The binder covered a mixed surface on a bacterial putative pre-16S rRNA nuclease. At one side, a loop offered an exposed leucine beside an aspartate. Next to it, helices presented a largely nonpolar patch of threonine, valine, alanine, isoleucine and methionine, bordered by acidic side chains and arginines.

Target sequence: MRIMGLDLGSKTVGVAVSDPLLNVAREVEIIRRKEENKLRQTLARIEELIVEYDVKEIVLGLPLNLDGTEGERAELSREFKDKLERRTGLPVHMWDERLTTVEAIEIMDADGIKPKDREKYVDMIAARVILEGYMEFAGK

The starting design was a minibinder of 67 residues in three helices, with the second helix making most of the contacts.

Starting sequence: MSEEEYREYVKKAKREYKKLREMFGNIKPEKLLEVVEFKLMKAKKRGNEDQAMTLKVVIEIVKEEMQ

The two are predicted to dock like this:
């Protein structure tokens, strides 16, 4: 039984899953869609991954403004959470993305990624960083 | 961009800079700049243009501290 981390982009969803003991997270997939509001196939793919990895819990990034207010991206993420809960029947927790930046930088530095190249790699690790932050909070 | 629009971004950036300092405490300005630049890059990738403009102003505030 595992936790799934999700990063909602404008036309993508990044997916990470934990190990069964909740110690590590790894990137699994970036699910792509043609239009921002065309989510049917994206949700179906998430359900397939939930079955494949025996996922029992989902954490979804919440892209807050730094002052803690919600903008359009945060509202869209909350709508996605509601769709996920209805579609999957699993609990979906929101995770404040303001808390993930240091970990993302540390991962990229450890992998030898220079600051000028971070944009190229950030989508690969985004869901992992969200999931790792949540697991650290929940396990301690 | 009009002067009024820019002034509104400056007001928001000052509030966000205050919150950023609350979150990171006495972190060196160079490291804080790295954090804000990362957040700007993410805002741009998500098409979050208002937040991206705000963070550009936050970056200028942090750079003034480094001088």
């Amino acid at each position: 039984m595992r936790i799934m981390g999700l990063d909602l982009g404008s036309k993508t969803v990044g997916v990470a899953v934990s190990d069964p003991l909740l110690n590590v997270a790894r990137e699994v997939e970036i699910i792509r869609r043609k239009e921002e509001n065309k989510l049917r196939q994206t949700l179906a793919r998430i359900e397939e991954l939930i079955v494949e990895y025996d996922v029992k819990e989902i954490v979804l990034g919440l892209p807050l403004n730094l002052d803690g207010t919600e903008g359009e991206r945060a509202e869209l993420s909350r709508e996605f959470k509601d769709k996920l809960e209805r579609r999957t029947g699993l609990p979906v927790h929101m995770w404040d993305e303001r808390l993930t930046t240091v970990e993302a930088i540390e991962i990229m530095d450890a992998d030898g990624i220079k600051p000028k190249d971070r944009e190229k790699y950030v989508d690969m690790i985004a869901a992992r960083v969200i999931l790792e932050g949540y697991m650290e909070f929940a396990g301690k | 961009m009009s002067e009024e629009e820019y002034r509104e971004y400056v007001k928001k950036a000052k509030r966000e800079y205050k919150k950023l300092r609350e979150m990171f405490g006495n972190i060196k300005p160079e490291k804080l700049l790295e954090v804000v630049e990362f957040k700007l890059m993410k805002a741009k990738k998500r098409g979050n243009e208002d937040q991206a403009m705000t963070l550009k102003v936050v970056i200028e505030i942090v750079k003034e501290e480094m001088q």

Every structure and every statement about binding here came from computation, and none from experiment. Each step mutated the working design, meaning the best variant so far, and was compared with it.

## Step 1: position 41

Valine in place of Met41 was predicted to diminish binding. From the binder's second helix, the methionine had rested against the target's Glu119 and Val122. Valine is shorter and less suited to a helix, either of which may have mattered, but the variant could not be placed reliably on the target, so its contacts were unknown.

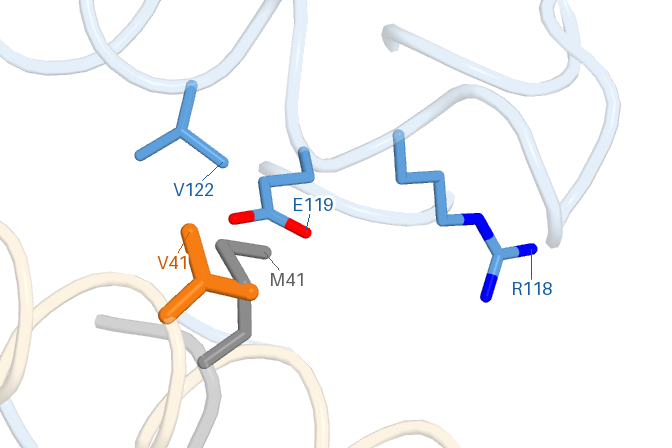
Valine in place of binder Met41, with the old side chain gray, the new one orange, and target Arg118, Glu119 and Val122 blue. These views use one predicted model apiece and draw its polar contacts as dashes; a bond that most other predictions lack is treated as absent in the text.

## Step 2: positions 15 and 41

Glutamate in place of Arg15, together with tryptophan in place of Met41, was predicted to diminish binding. Arg15, in the binder's first helix, had formed a salt bridge with target Asp67, which a glutamate could repel. Tryptophan may also have been too bulky beside target Glu119 and Val122. No dependable model of the complex emerged, and the two effects could not be separated. Neither mutation was kept.

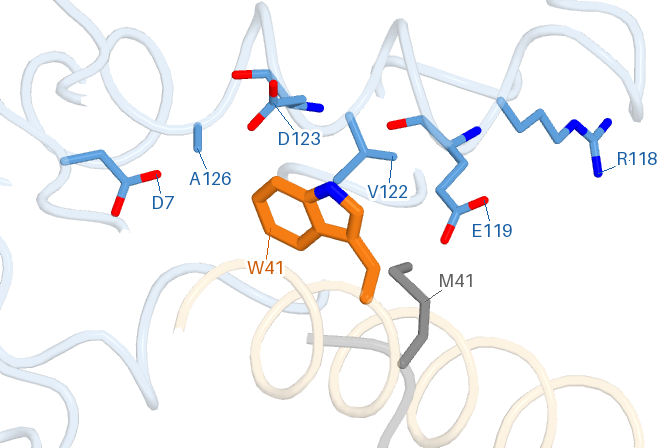
Tryptophan in place of binder Met41, near target Arg118, Glu119, Val122 and Asp123.

## Step 3: position 41

With leucine in place of Met41, predicted binding diminished, and the binder's placement was again uncertain. Leucine is nonpolar, favors helices and is close to methionine in size, so those properties alone seemed insufficient. Methionine's flexible, unbranched chain may have fitted against target Glu119 and Val122 in a way that branched or bulky side chains could not. The starting sequence remained the working design.

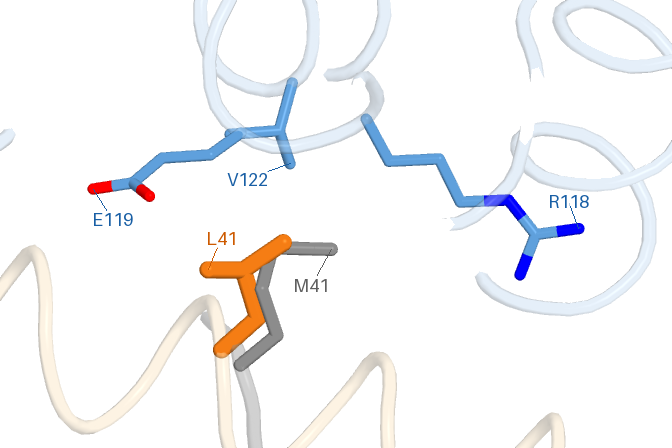
Leucine in place of binder Met41, beside target Arg118, Glu119 and Val122.

## Step 4: positions 16 and 39

Glutamine in place of Glu16 and phenylalanine in place of Lys39 left predicted binding about the same. In the first helix, glutamine still touched target Leu66 and Asp67, without putting a negative charge near the aspartate. In the second, Lys39 had made hydrogen bonds to target Thr101 and the backbone of target Arg98. Phenylalanine gave these up and lay against both residues, while retaining contact with target Leu66. Binder Glu34 also lost touch with target Ile105. Gains and losses may have cancelled, and the pair was not carried forward.

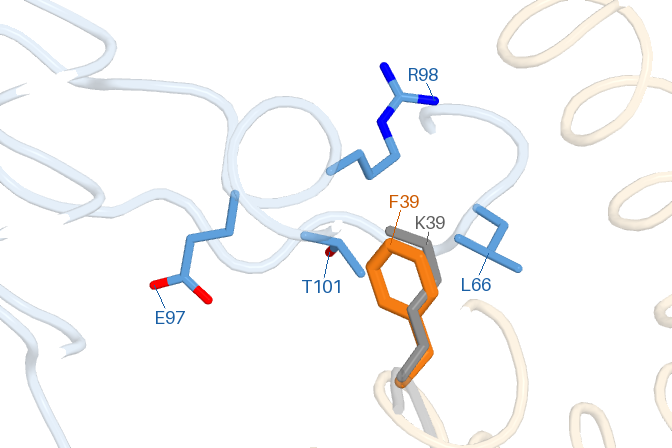
Phenylalanine in place of binder Lys39, among target Leu66, Glu97, Arg98 and Thr101.

## Step 5: position 48

Aspartate in place of Asn48 was predicted to boost binding. This residue, in the loop between the binder's second and third helices, lay against target Arg73 both before and after. No new salt bridge appeared, but a negative charge near the arginine plausibly added attraction with little change of shape. Asp48 entered the working design.

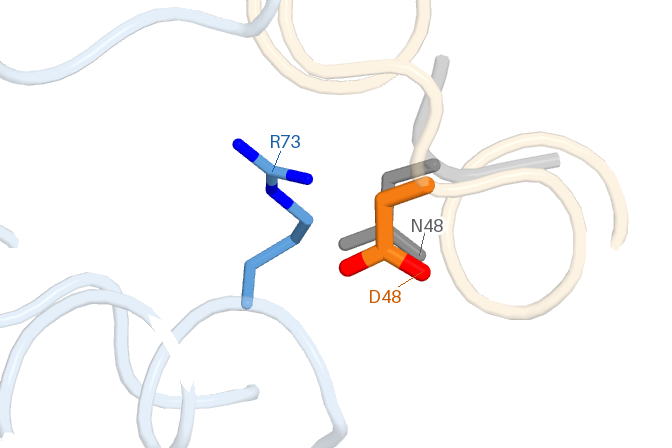
Aspartate in place of binder Asn48, next to target Arg73.

## Step 6: position 16

Leucine in place of Glu16 was predicted to diminish binding greatly. The glutamate had touched target Leu66 and Asp67, despite sharing the aspartate's charge. Leucine removed that charge, yet the variant had no trustworthy bound arrangement to inspect. One possible reading was that this edge of the target loop needed a polar partner. Glu16 stayed.

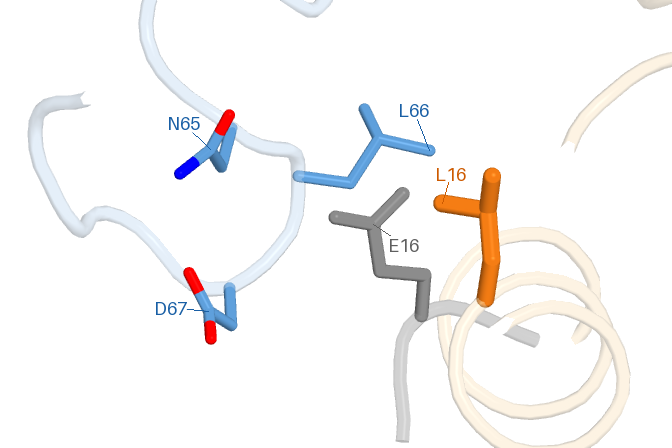
Leucine in place of binder Glu16, facing target Asn65, Leu66 and Asp67.

## Step 7: position 19

Alanine in place of Lys19 boosted predicted binding. The lysine had reached from the first helix to target Leu66 and Asp67, whereas alanine touched only Asp67. Meanwhile binder Glu16, a helical turn away, gained a hydrogen bond to the backbone of target Leu66. The small, helix-favoring side chain may have let its neighbor settle against the loop. Ala19 joined Asp48 in the working design.

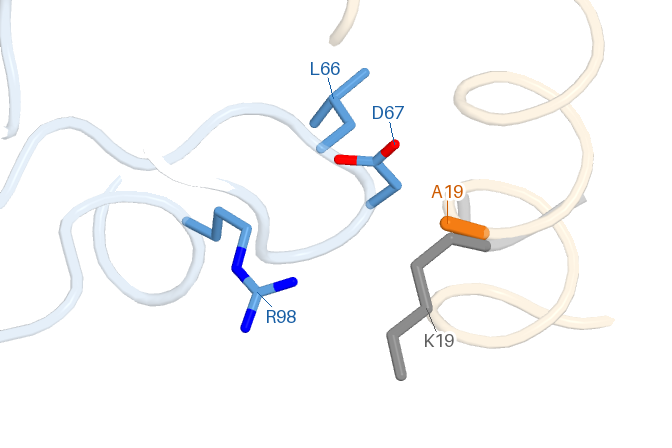
Alanine in place of binder Lys19, with target Leu66, Asp67 and Arg98.

## Step 8: position 39

Asparagine in place of Lys39 was predicted to boost binding. It preserved the hydrogen bond to target Thr101 while giving up the lysine's broader contact with that residue and target Leu66. Nearby, binder Lys42 switched its salt bridge from target Asp7 to Glu97 and moved off target Val122. A compact, neutral hydrogen-bonding group may have suited this spot, close to target Arg98, better than a long positive one. Asn39 was carried forward.

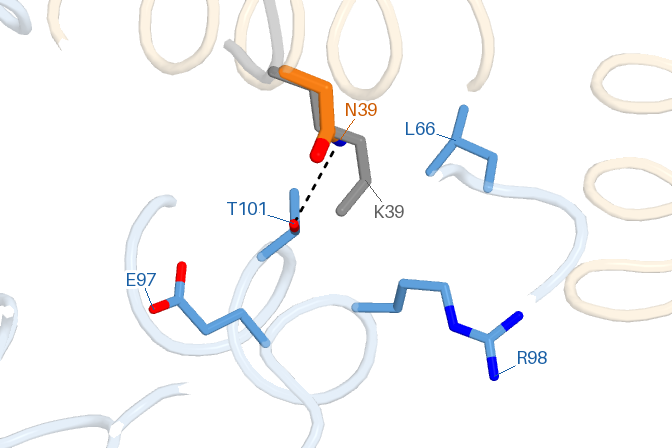
Asparagine in place of binder Lys39, among target Leu66, Glu97, Arg98 and Thr101.

## Step 9: positions 24 and 34

Methionine in place of both Phe24 and Glu34 diminished predicted binding. In the loop after the first helix, Met24 touched target Val102 as the ring had. In the second helix, Met34 stayed against target Ile105 and removed a like charge near target Asp109, but lost the salt bridge to target Arg118.

New salt bridges, from binder Lys31 to target Asp109 and from binder Glu37 to target Arg118, evidently did not compensate. Binder Lys45 also left target Val122 and gained a backbone hydrogen bond with target Ser10. Either mutation could have carried the cost, and both were dropped.

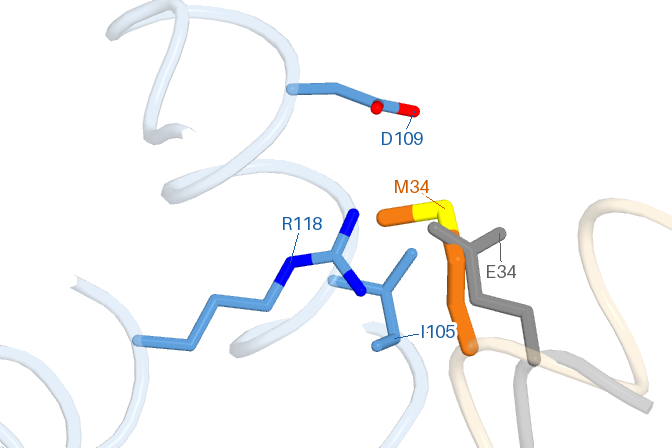
Methionine in place of binder Glu34, near target Ile105, Asp109 and Arg118.

## Step 10: positions 34 and 35

The pairing of alanine in place of Glu34 with isoleucine in place of Val35 was predicted to diminish binding. Alanine only grazed target Ile105 and Arg118 and could form no salt bridge. Isoleucine kept the valine's contact with target Thr101 and also reached Ile105, while binder Lys45 lost contact with target Val122. This step and the previous one both suggested that the bridge from Glu34 was useful, although neither isolated it. The working design did not change.

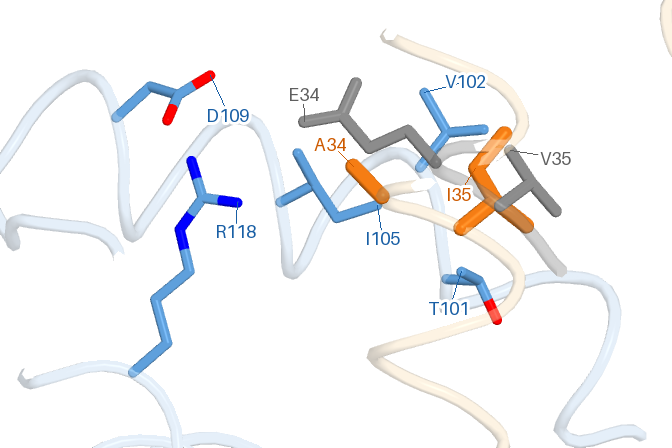
Alanine in place of binder Glu34 and isoleucine in place of binder Val35, with target Thr101, Ile105 and Arg118.

## Step 11: positions 16 and 45

Asparagine in place of Glu16, combined with arginine in place of Lys45, was predicted to diminish binding sharply. By now Glu16 also touched target Asn65, and the shorter asparagine lost that contact while keeping the hydrogen bond to the backbone of target Leu66. Late in the second helix, arginine retained the salt bridge to target Asp123 and added a bridge and a backbone hydrogen bond to target Glu119, but no longer touched target Val122. Binder Asn39 gained contact with target Leu66. These changes did not explain so large a loss, and the pair was set aside.

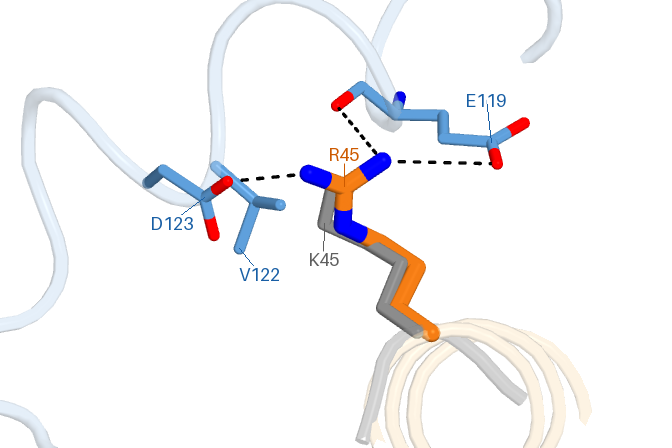
Arginine in place of binder Lys45, beside target Glu119, Val122 and Asp123.

## Step 12: position 16

With tyrosine in place of Glu16, predicted binding diminished greatly. The ring still lay against target Asn65, Leu66 and Asp67, but the hydrogen bond to the loop's backbone was gone. Farther away, binder Arg46 lost its salt bridge to target Asp7, and binder Gln51 parted from target Asn65. Accommodating the ring may have shifted the binder as a whole. The working design kept its glutamate.

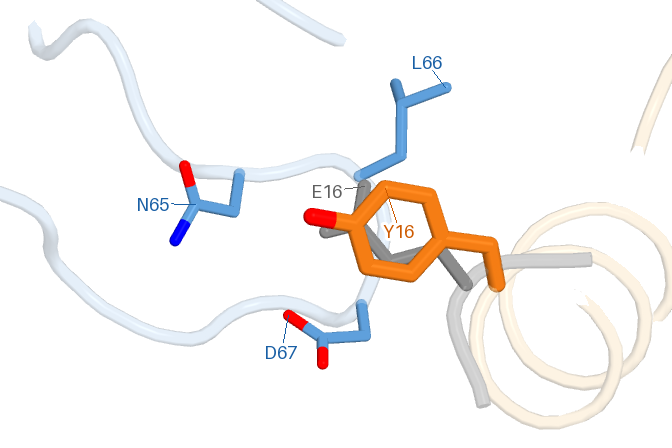
Tyrosine in place of binder Glu16, facing target Asn65, Leu66 and Asp67.

## Step 13: position 46

Histidine in place of Arg46 was predicted to diminish binding. From the end of the second helix, arginine had formed salt bridges to target Asp7 and Glu97 and a backbone hydrogen bond to target Arg73. Histidine merely rested against target Gly9 and Arg73, and binder Met41 and Lys45 both lost contact with target Val122. Being shorter and mostly uncharged, histidine probably could not engage the two acids. Arg46 was retained.

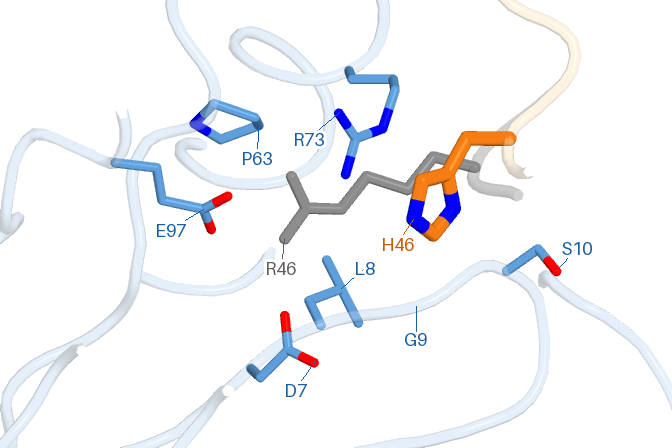
Histidine in place of binder Arg46, among target Asp7, Gly9, Arg73 and Glu97.

## Step 14: position 16

Leucine in place of Glu16, now in a binder carrying Ala19 and Asn39, was again predicted to diminish binding severely. As in step 6, the complex could not be modelled with confidence. Leucine's side chain could not have made the glutamate's hydrogen bond to target Leu66, but the earlier loss came before that bond appeared, so the bond was unlikely to be the whole explanation. The mutation was discarded.

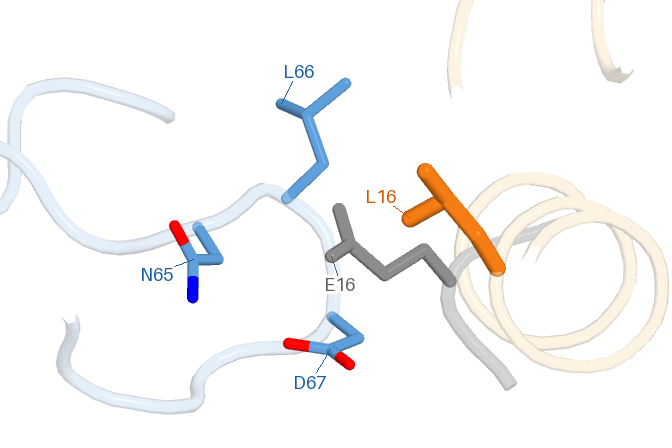
Leucine in place of binder Glu16, near target Asn65, Leu66 and Asp67.

## Step 15: position 16

Isoleucine in place of Glu16 diminished predicted binding by a wide margin. It touched target Leu66 and Asp67 but lost target Asn65 and the hydrogen bond to the loop. The disturbance also spread. Binder Asn39 traded its hydrogen bond to target Thr101 for contact with Leu66, while binder Arg46 lost both salt bridges and sat near the like charge of target Arg73. A branched nonpolar residue here seemed to unsettle distant polar contacts, and it was not kept.

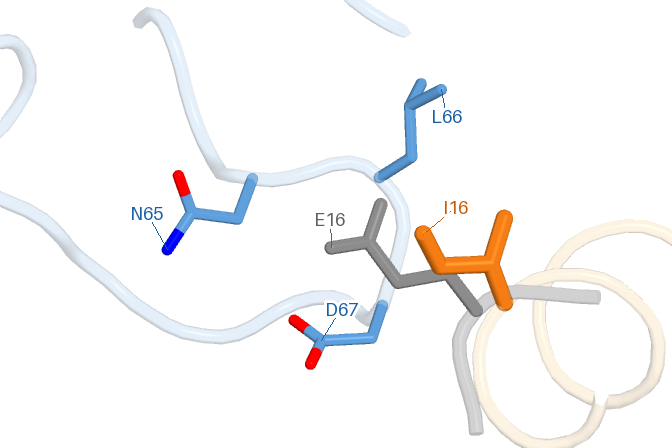
Isoleucine in place of binder Glu16, beside target Asn65, Leu66 and Asp67.

## Step 16: position 16

Glutamine in place of Glu16 was predicted to leave binding essentially unchanged. It reproduced the contacts with target Asn65, Leu66 and Asp67, including the hydrogen bond to the backbone of Leu66. In line with step 4, this suggested that length and a polar tip mattered more than charge, and that sitting near Asp67 cost the glutamate little. Glu16 remained in the working design.

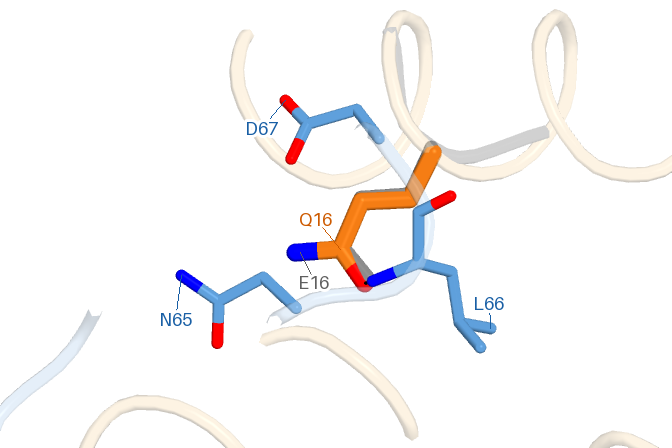
Glutamine in place of binder Glu16, with target Asn65, Leu66 and Asp67.

## Step 17: positions 24 and 27

Together, tyrosine in place of Phe24 and methionine in place of Ile27 were predicted to boost binding. Both sat in the loop between the binder's first two helices. Tyrosine kept an aromatic ring on target Val102, and methionine just brushed the same valine, whereas isoleucine had made no consistent target contact. The loop may have fitted this edge better, but such small contact changes did not clearly explain the gain, and neither mutation could be credited alone. Both were kept.

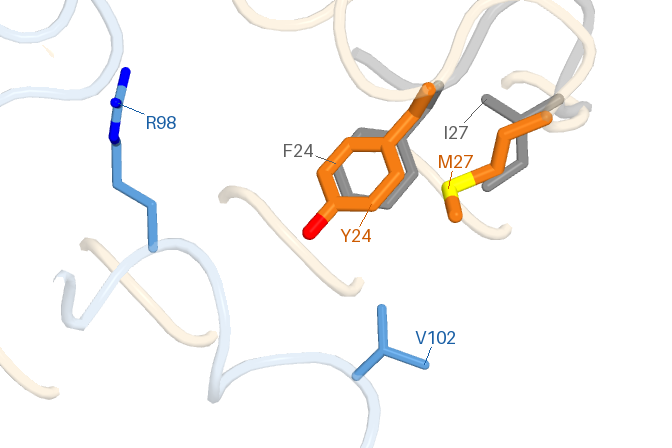
Tyrosine in place of binder Phe24 and methionine in place of binder Ile27, near target Arg98 and Val102.

## The resulting design

The best variant overall came from step 17 and differed from the start by Ala19, Tyr24, Met27, Asn39 and Asp48. Its predicted binding ranked far above that of the starting design, and its interface was modelled with confidence.

Final sequence: MSEEEYREYVKKAKREYKALREMYGNMKPEKLLEVVEFNLMKAKKRGDEDQAMTLKVVIEIVKEEMQ

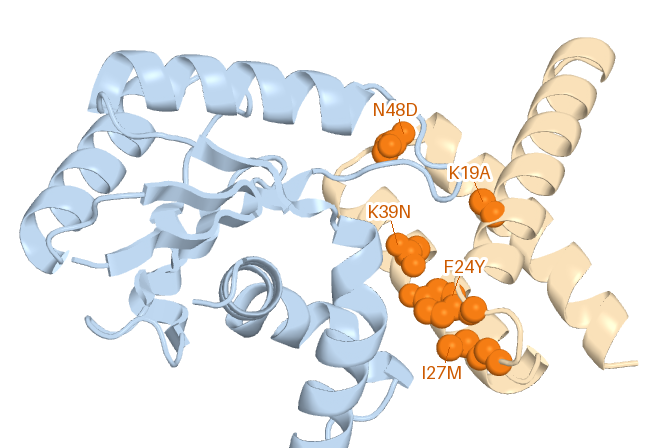
The whole final complex, with the target pale blue, the binder pale orange and the side chains that differ from the start as orange spheres.

## What the predictions favored

The modelled interface centered on the binder's second helix. Phe38, which was never varied, covered target Thr101, Ala104, Ile105, Met108 and Val122. Beside it, the predictions favored flexible methionine at position 41 over valine or leucine, and compact, polar asparagine at 39 over lysine. Complementary charges surrounded this center. Single mutations supported binder Arg46 facing target Asp7 and Glu97, and binder Asp48 facing target Arg73. Binder Arg15, Glu34, Lys42 and Lys45 formed salt bridges with target Asp67, Arg118, Glu97 and Asp123, respectively, though none was tested alone.

Against the target loop around Leu66, the predictions favored glutamate or glutamine at binder position 16 and a small alanine at 19, while the unvaried binder Leu20 and Leu55 supplied nonpolar contact. Near target Val102, they favored tyrosine at 24 paired with methionine at 27.

The clearest thing to avoid was leucine, isoleucine or tyrosine at position 16, even though the glutamate there sat beside a like charge. Variants that gave up the salt bridges of Arg46 or Glu34 also had weaker predicted binding, even when new contacts formed elsewhere.